Interviewer: The target is a putative restriction endonuclease domain-containing protein from Dyadobacter: MLGNAQTALQEWDLTQIINGKEITSPSPKIYHQKISRKLQRLLEQYVEKHDLGEIYNAPLDVILEENVNRLQPDLIFVSHANRDIIQDWLRGVPDLLVEIVSKSTFQLDTKEKKEIYEKYGVKEYWIVFPEFKKIEVYQLTKNGYILFNAATGTENLKSNMLAGLTFPASIIFE

The starting design, our first reference, is a 64-residue minibinder: MTLEKYMRNFTDEELDEILDVLFAAAEMPDDDGGGDSAMRRKASRATSLEMFAYAHEVLKELRQ

Predicted complex (target, then binder):
Amino acid sequence: MLGNAQTALQEWDLTQIINGKEITSPSPKIYHQKISRKLQRLLEQYVEKHDLGEIYNAPLDVILEENVNRLQPDLIFVSHANRDIIQDWLRGVPDLLVEIVSKSTFQLDTKEKKEIYEKYGVKEYWIVFPEFKKIEVYQLTKNGYILFNAATGTENLKSNMLAGLTFPASIIFE
Amino acid sequence: MTLEKYMRNFTDEELDEILDVLFAAAEMPDDDGGGDSAMRRKASRATSLEMFAYAHEVLKELRQ
């Protein structure tokens, strides 16, 4: 019998595992949810129009390495070529990940998660800063992540992987 | 230099203090011409590394 109380709580657990340590974050606020929803629609519309793959949103486990790195990014793109990672959860390395930052997750999203995504080979990583109305897009190279694009206000966000996707940064922060 | 490498130079307490400055500046009104207004203008055009580094400079000035 496997269903004790601790096992049941683990099945509903929104805890991430970061380099072997369990991390719990506060529930997102309304503004975070609004930004996430708007960005998800932009990504989905582009990805669906061009039949590029699938978009997923938190809460959802991305298991990069069992019991070592299990994360719940805010938004996730998986290309058709990489569809084998789509199982009961995502088991493997997604193509593009998005994290929407709060003060409490600033170091996690800009340091620990960035380093992990780089190490495991996530090809593109977006960091969204609601308080600064800014988006940074990192591209993976042989020498690690480089800042591919940063956008605020009327400046257009650009993606290296989703090359035709563009929009003024301001529209997700309205 | 990257933001993550820069942050390694600080203790957790120092990081918290710098982040307090950084996020406090984000709440300032746009039409104020003070030093915190300079932070907001710099943040609107800067990378996350530049914003964080500037918040550290402001913190040092506050402690003089």

Where do they meet?

Designer: Around target F106 and F132, two aromatic residues bordered by lysines and glutamates. Here, residues numbered above 100 are the target's, and the rest are the binder's. All structures and binding effects are model predictions, not experimental findings.

Interviewer: In binder helix 2, D20 forms a salt bridge with K103, while F23 lies against S102, K103, F106, E131 and F132. Is D20Y/F23R likely to harm binding?

Designer: Yes, severely, by prediction. The variant has no reliable pose. It gives up both a charge pair and a central ring, and arginine may be repelled by K103.

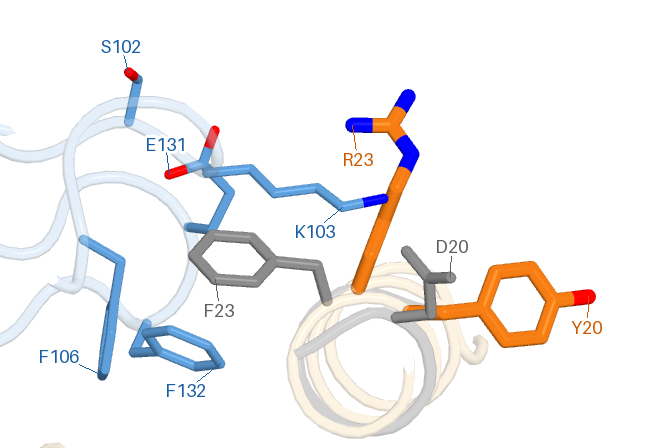
D20Y/F23R overlaid on the reference pose, with old side chains gray, new ones orange, and target residues including K103, F106 and F132 blue. Here and below, any dashes link polar atoms that lie close in one sampled model; the discussion ignores those that don't recur across predictions.

Interviewer: L3, in helix 1, touches F106 and T110. Does L3F/F23S, which also replaces that central ring, make binding less effective?

Designer: Yes, far less effective in the model, with no dependable placement. Serine probably leaves a hollow, though the bulkier residue 3 could contribute.

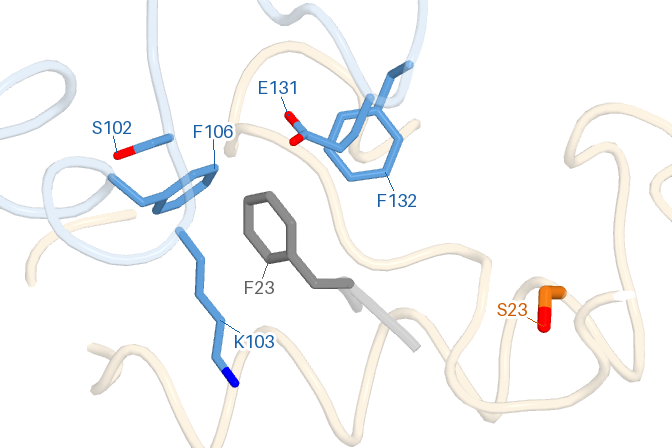
F23S overlaid on the reference pose, near target K103, F106 and F132.

Interviewer: E4, in helix 1, contacts K111 and E115 and pairs with the charge of K114. How does E4Y look for binding?

Designer: Poor; predicted binding deteriorates sharply. The new contacts are uncertain, but neutral tyrosine cannot keep the salt bridge, a plausible cause.

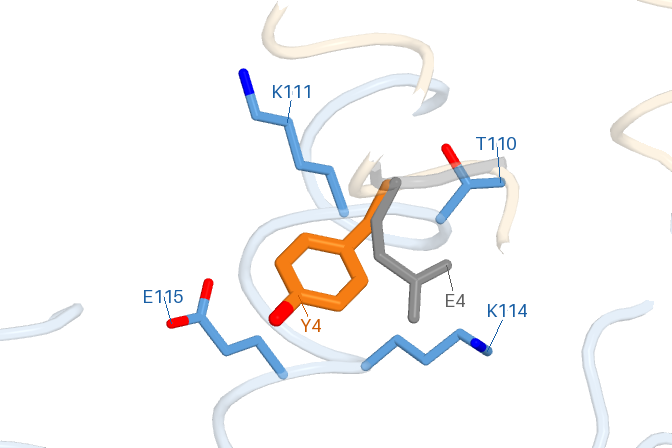
E4Y beside target K111, K114 and E115.

Interviewer: A26 in helix 2 meets E131 and F132, as F23 does. Does F23N/A26Q sacrifice binding strength?

Designer: Yes, much of the predicted strength, and no clear pose emerges. Two polar amides probably suit this aromatic patch poorly, and glutamine may crowd it.

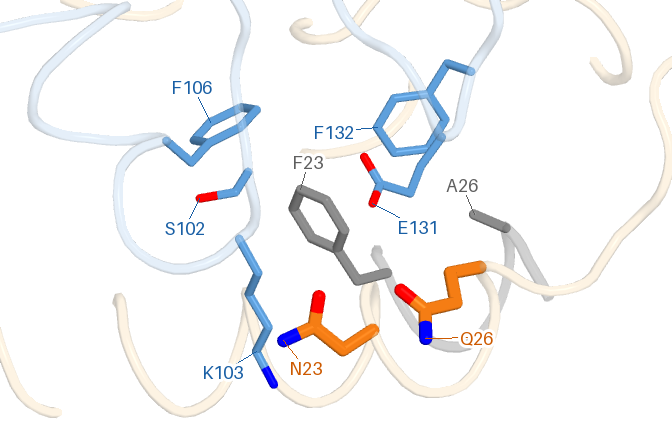
F23N/A26Q overlaid on the reference pose, near target F106, E131 and F132.

Interviewer: E4D/T47V alters the partner of K114 and a loop residue that grazes E136 and L147. True or false: compared with the reference, binding changes very little.

Designer: False; modelled binding deteriorates, and the placement is uncertain. Aspartate keeps the charge but may lack the reach, although T47V could also matter.

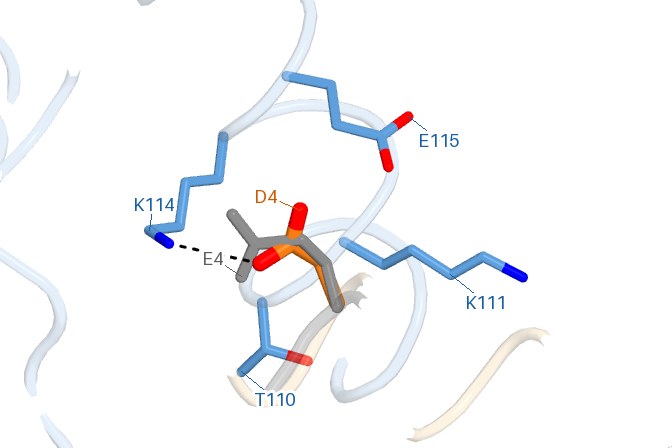
E4D beside target K111, K114 and E115.

Interviewer: L19 in helix 2 rests on F106, which F52 in helix 4 only brushes. Weaker or stronger with L19P/F52M?

Designer: Far weaker, the model says, without a trustworthy pose. Proline lacks a backbone NH and probably disrupts helix 2; the effect of F52M cannot be separated.

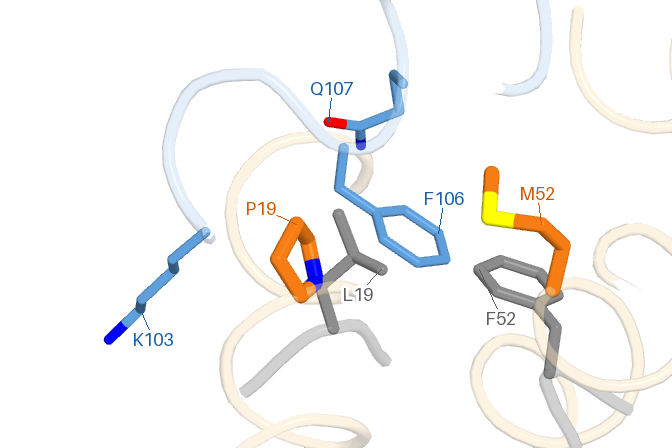
L19P/F52M with target K103, F106 and Q107.

Interviewer: Is L3K/D20Y likely to be harmful, replacing the leucine on F106 and T110 and the aspartate paired with K103?

Designer: Yes, it is predicted to be very harmful. No convincing complex emerges. Charge beside F106 and the missing salt bridge could both be costly.

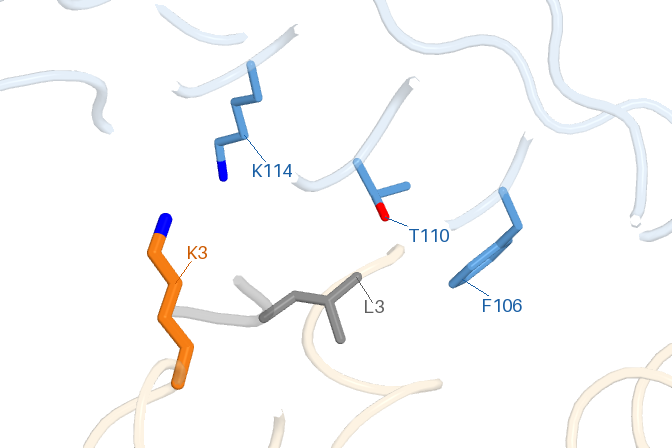
L3K overlaid on the reference pose, near target F106, T110 and K114.

Interviewer: L22, in helix 2, touches both F106 and F132. Does D20Q/L22W, again changing the partner of K103, make the binder less effective?

Designer: No; it is expected to be about equally effective, and the reference stays. Q20 only skims K103. W22 keeps both phenylalanines, reaches F129 and hydrogen-bonds to E131. Elsewhere, M39 gains contact with F132 and S44 loses its backbone hydrogen bond to K134. Gains and losses may cancel.

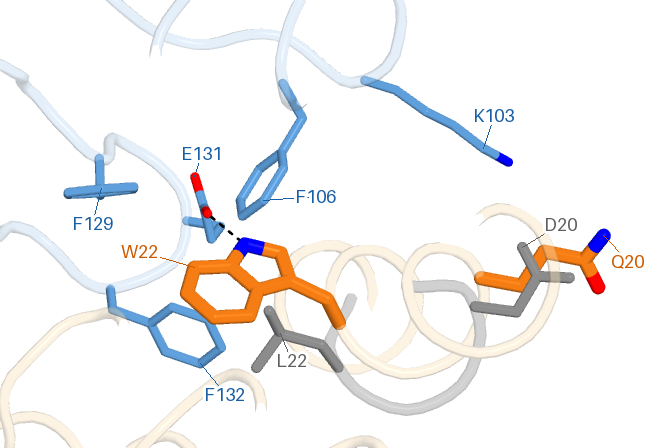
D20Q/L22W with target K103, F106, F129, E131 and F132.

Interviewer: How does L3K/S44T look, changing the leucine on F106 and the helix 3 serine with that backbone bond to K134?

Designer: Poor; computed binding declines, and the pose is unresolved. Lysine may again suit the patch badly, and branched threonine could strain the helix.

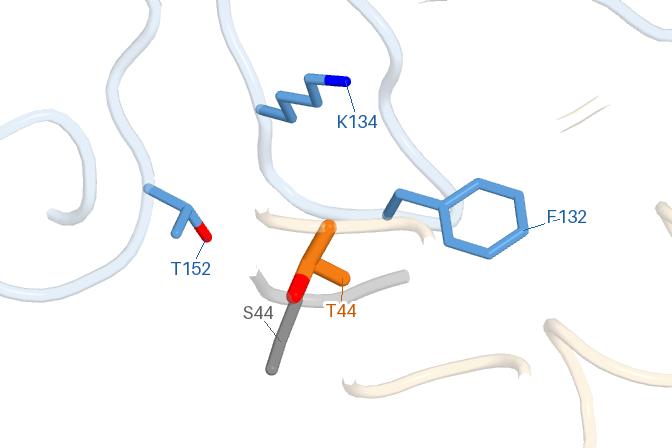
S44T near target F132, K134 and T152.

Interviewer: R8 in helix 1 forms a salt bridge with E115, and L22 spans F106 and F132. Does R8K/L22T sacrifice strength?

Designer: Yes, the predicted loss is large, leaving no reliable contacts to inspect. Lysine retains the charge, so I suspect the smaller, more polar threonine, though neither mutation appears alone.

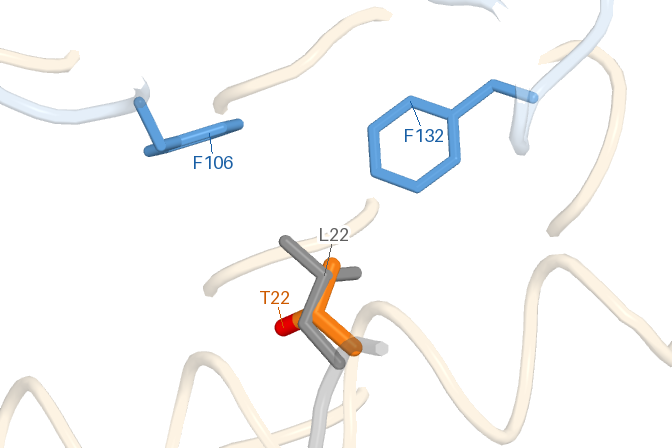
L22T with target F106 and F132.

Interviewer: True or false: L3T alone, at the contact with F106 and T110, changes binding very little.

Designer: False; predicted binding falls steeply, and the binder has no settled position. This single mutation suggests that leucine's nonpolar reach matters here.

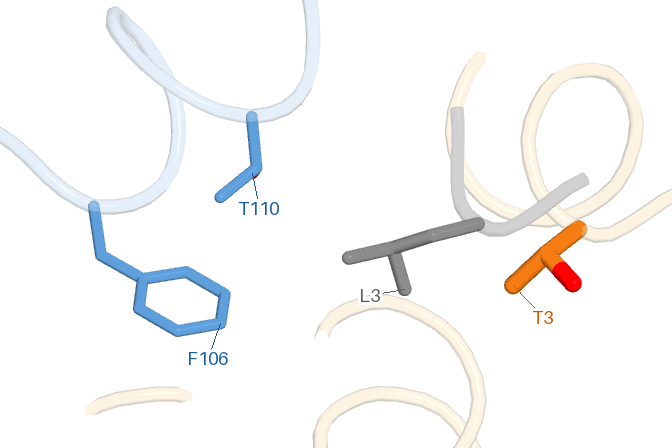
L3T beside target F106 and T110.

Interviewer: Weaker or stronger with F23Y, at the ring touching S102, K103, F106, E131 and F132?

Designer: Far stronger by prediction, and this becomes the reference. Y23 keeps those contacts except S102. The retained ring presumably preserves the packing, but the contacts do not explain the gain from its hydroxyl.

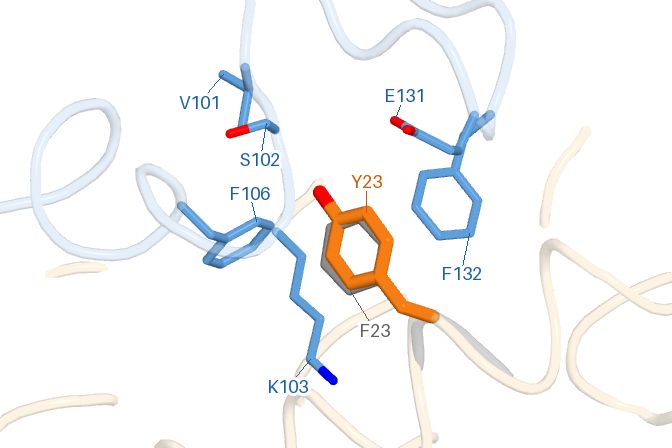
F23Y among target V101, S102, K103, F106, E131 and F132.

Interviewer: M51 in helix 4 lies against F132 and K134, and L19 against F106. Is adding L19F/M51Y likely to be harmful?

Designer: Yes, the expected harm is large, with no credible pose. Either rigid ring may be too bulky for a space that a flexible chain fills.

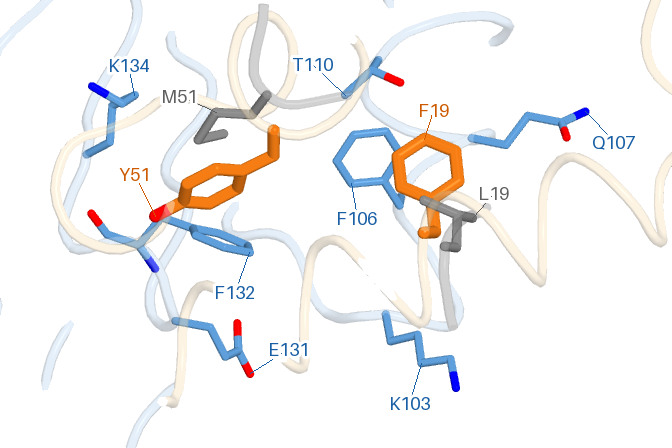
L19F/M51Y overlaid on the reference pose, near target F106, F132 and K134.

Interviewer: Y23 sits against K103, F106, E131 and F132. Does Y23A render the binder less effective?

Designer: Yes, far less in the prediction, which cannot place it reliably. A methyl group probably leaves the ring's space empty.

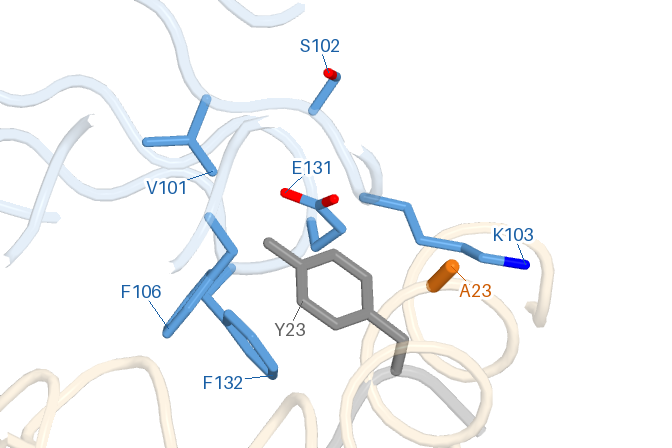
Y23A near target K103, F106, E131 and F132.

Interviewer: R8 pairs with E115, and A43 in helix 3 has a backbone hydrogen bond to K134. How does R8D/A43L look?

Designer: Promising: predicted binding improves, and both mutations join the reference. D8 forms a salt bridge with K111, though it sits near the like charge of E115. L43 keeps the backbone bond and adds packing against F132. Either change could supply the gain.

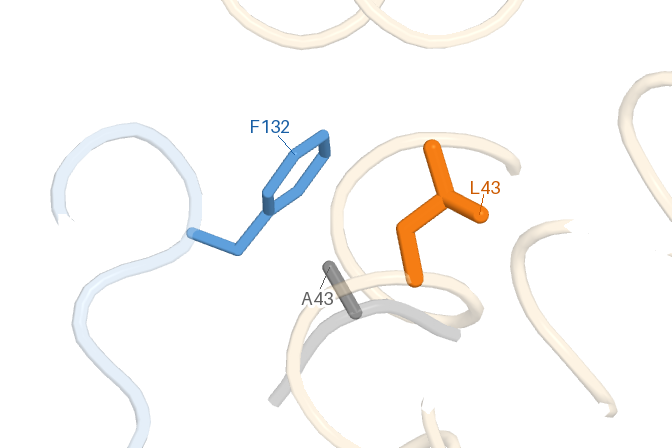
A43L beside target F132.

Interviewer: R40 in helix 3 has no lasting target contact, and loop residue A46 has a backbone hydrogen bond to K134. Does R40L/A46M sacrifice strength?

Designer: No, computed strength improves, making this the reference. L40 meets F132, M46 keeps the backbone bond, and D36 now touches K133. Meanwhile, L43 loses its bond to K134 and F52 its contact with F106. Extra nonpolar cover for F132 may outweigh those losses, but neither mutation is isolated.

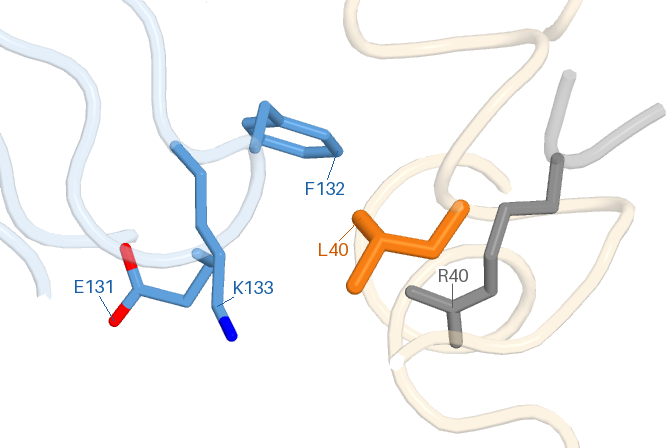
R40L near target E131, F132 and K133.

Interviewer: True or false: M51E, replacing the methionine against F132 and K134, changes binding very little.

Designer: False; modelled binding deteriorates greatly. E51 still touches F132 and even forms a salt bridge with K134. That probably fails to repay the cost of stripping water from a charge beside an aromatic ring.

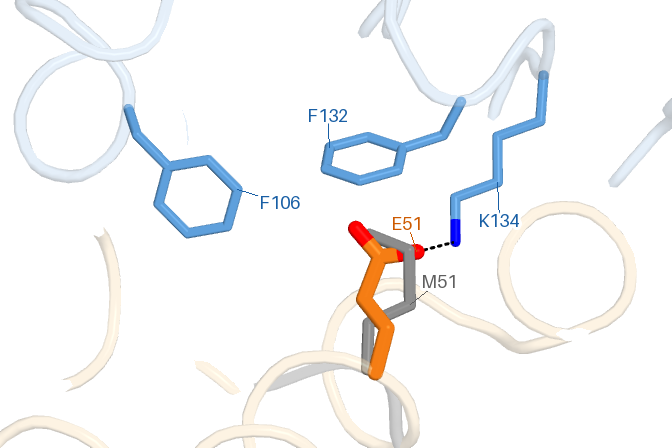
M51E with target F106, F132 and K134.

Interviewer: Which design comes out best overall?

Designer: The one carrying R8D/F23Y/R40L/A43L/A46M, predicted to bind far better than the start, with a confidently modelled interface: MTLEKYMDNFTDEELDEILDVLYAAAEMPDDDGGGDSAMLRKLSRMTSLEMFAYAHEVLKELRQ

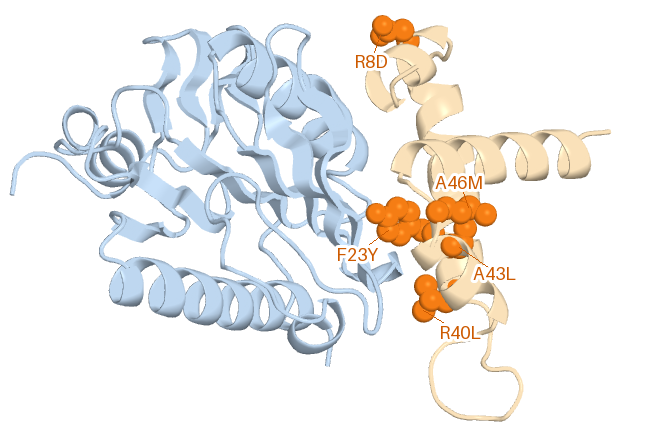
The final complex, with the target pale blue, the binder pale orange and the side chains of R8D/F23Y/R40L/A43L/A46M as orange spheres.

Interviewer: What does this target want from a binder?

Designer: The predictions favor nonpolar cover over target F106 and F132. Binder position 23 touches both and does best with an aromatic ring, tyrosine above phenylalanine. Leucines at 3 and 19 cover F106, while leucines at 40 and 43 and methionine at 51 cover F132. Position 22 spans the two with leucine, and tolerates tryptophan alongside D20Q.

Around that core, the favored design sets acids against target lysines: E4 with K114, D8 with K111, D20 with K103 and D36 with K133. Binder M46 and S48 add backbone hydrogen bonds to the target strand at K134 and E136.

The predictions argue most directly against losing the ring at 23, or placing threonine at 3, tyrosine at 4 or glutamate at 51. Paired mutations also caution against proline in helix 2, a small polar residue at 22 and rings at 19 and 51.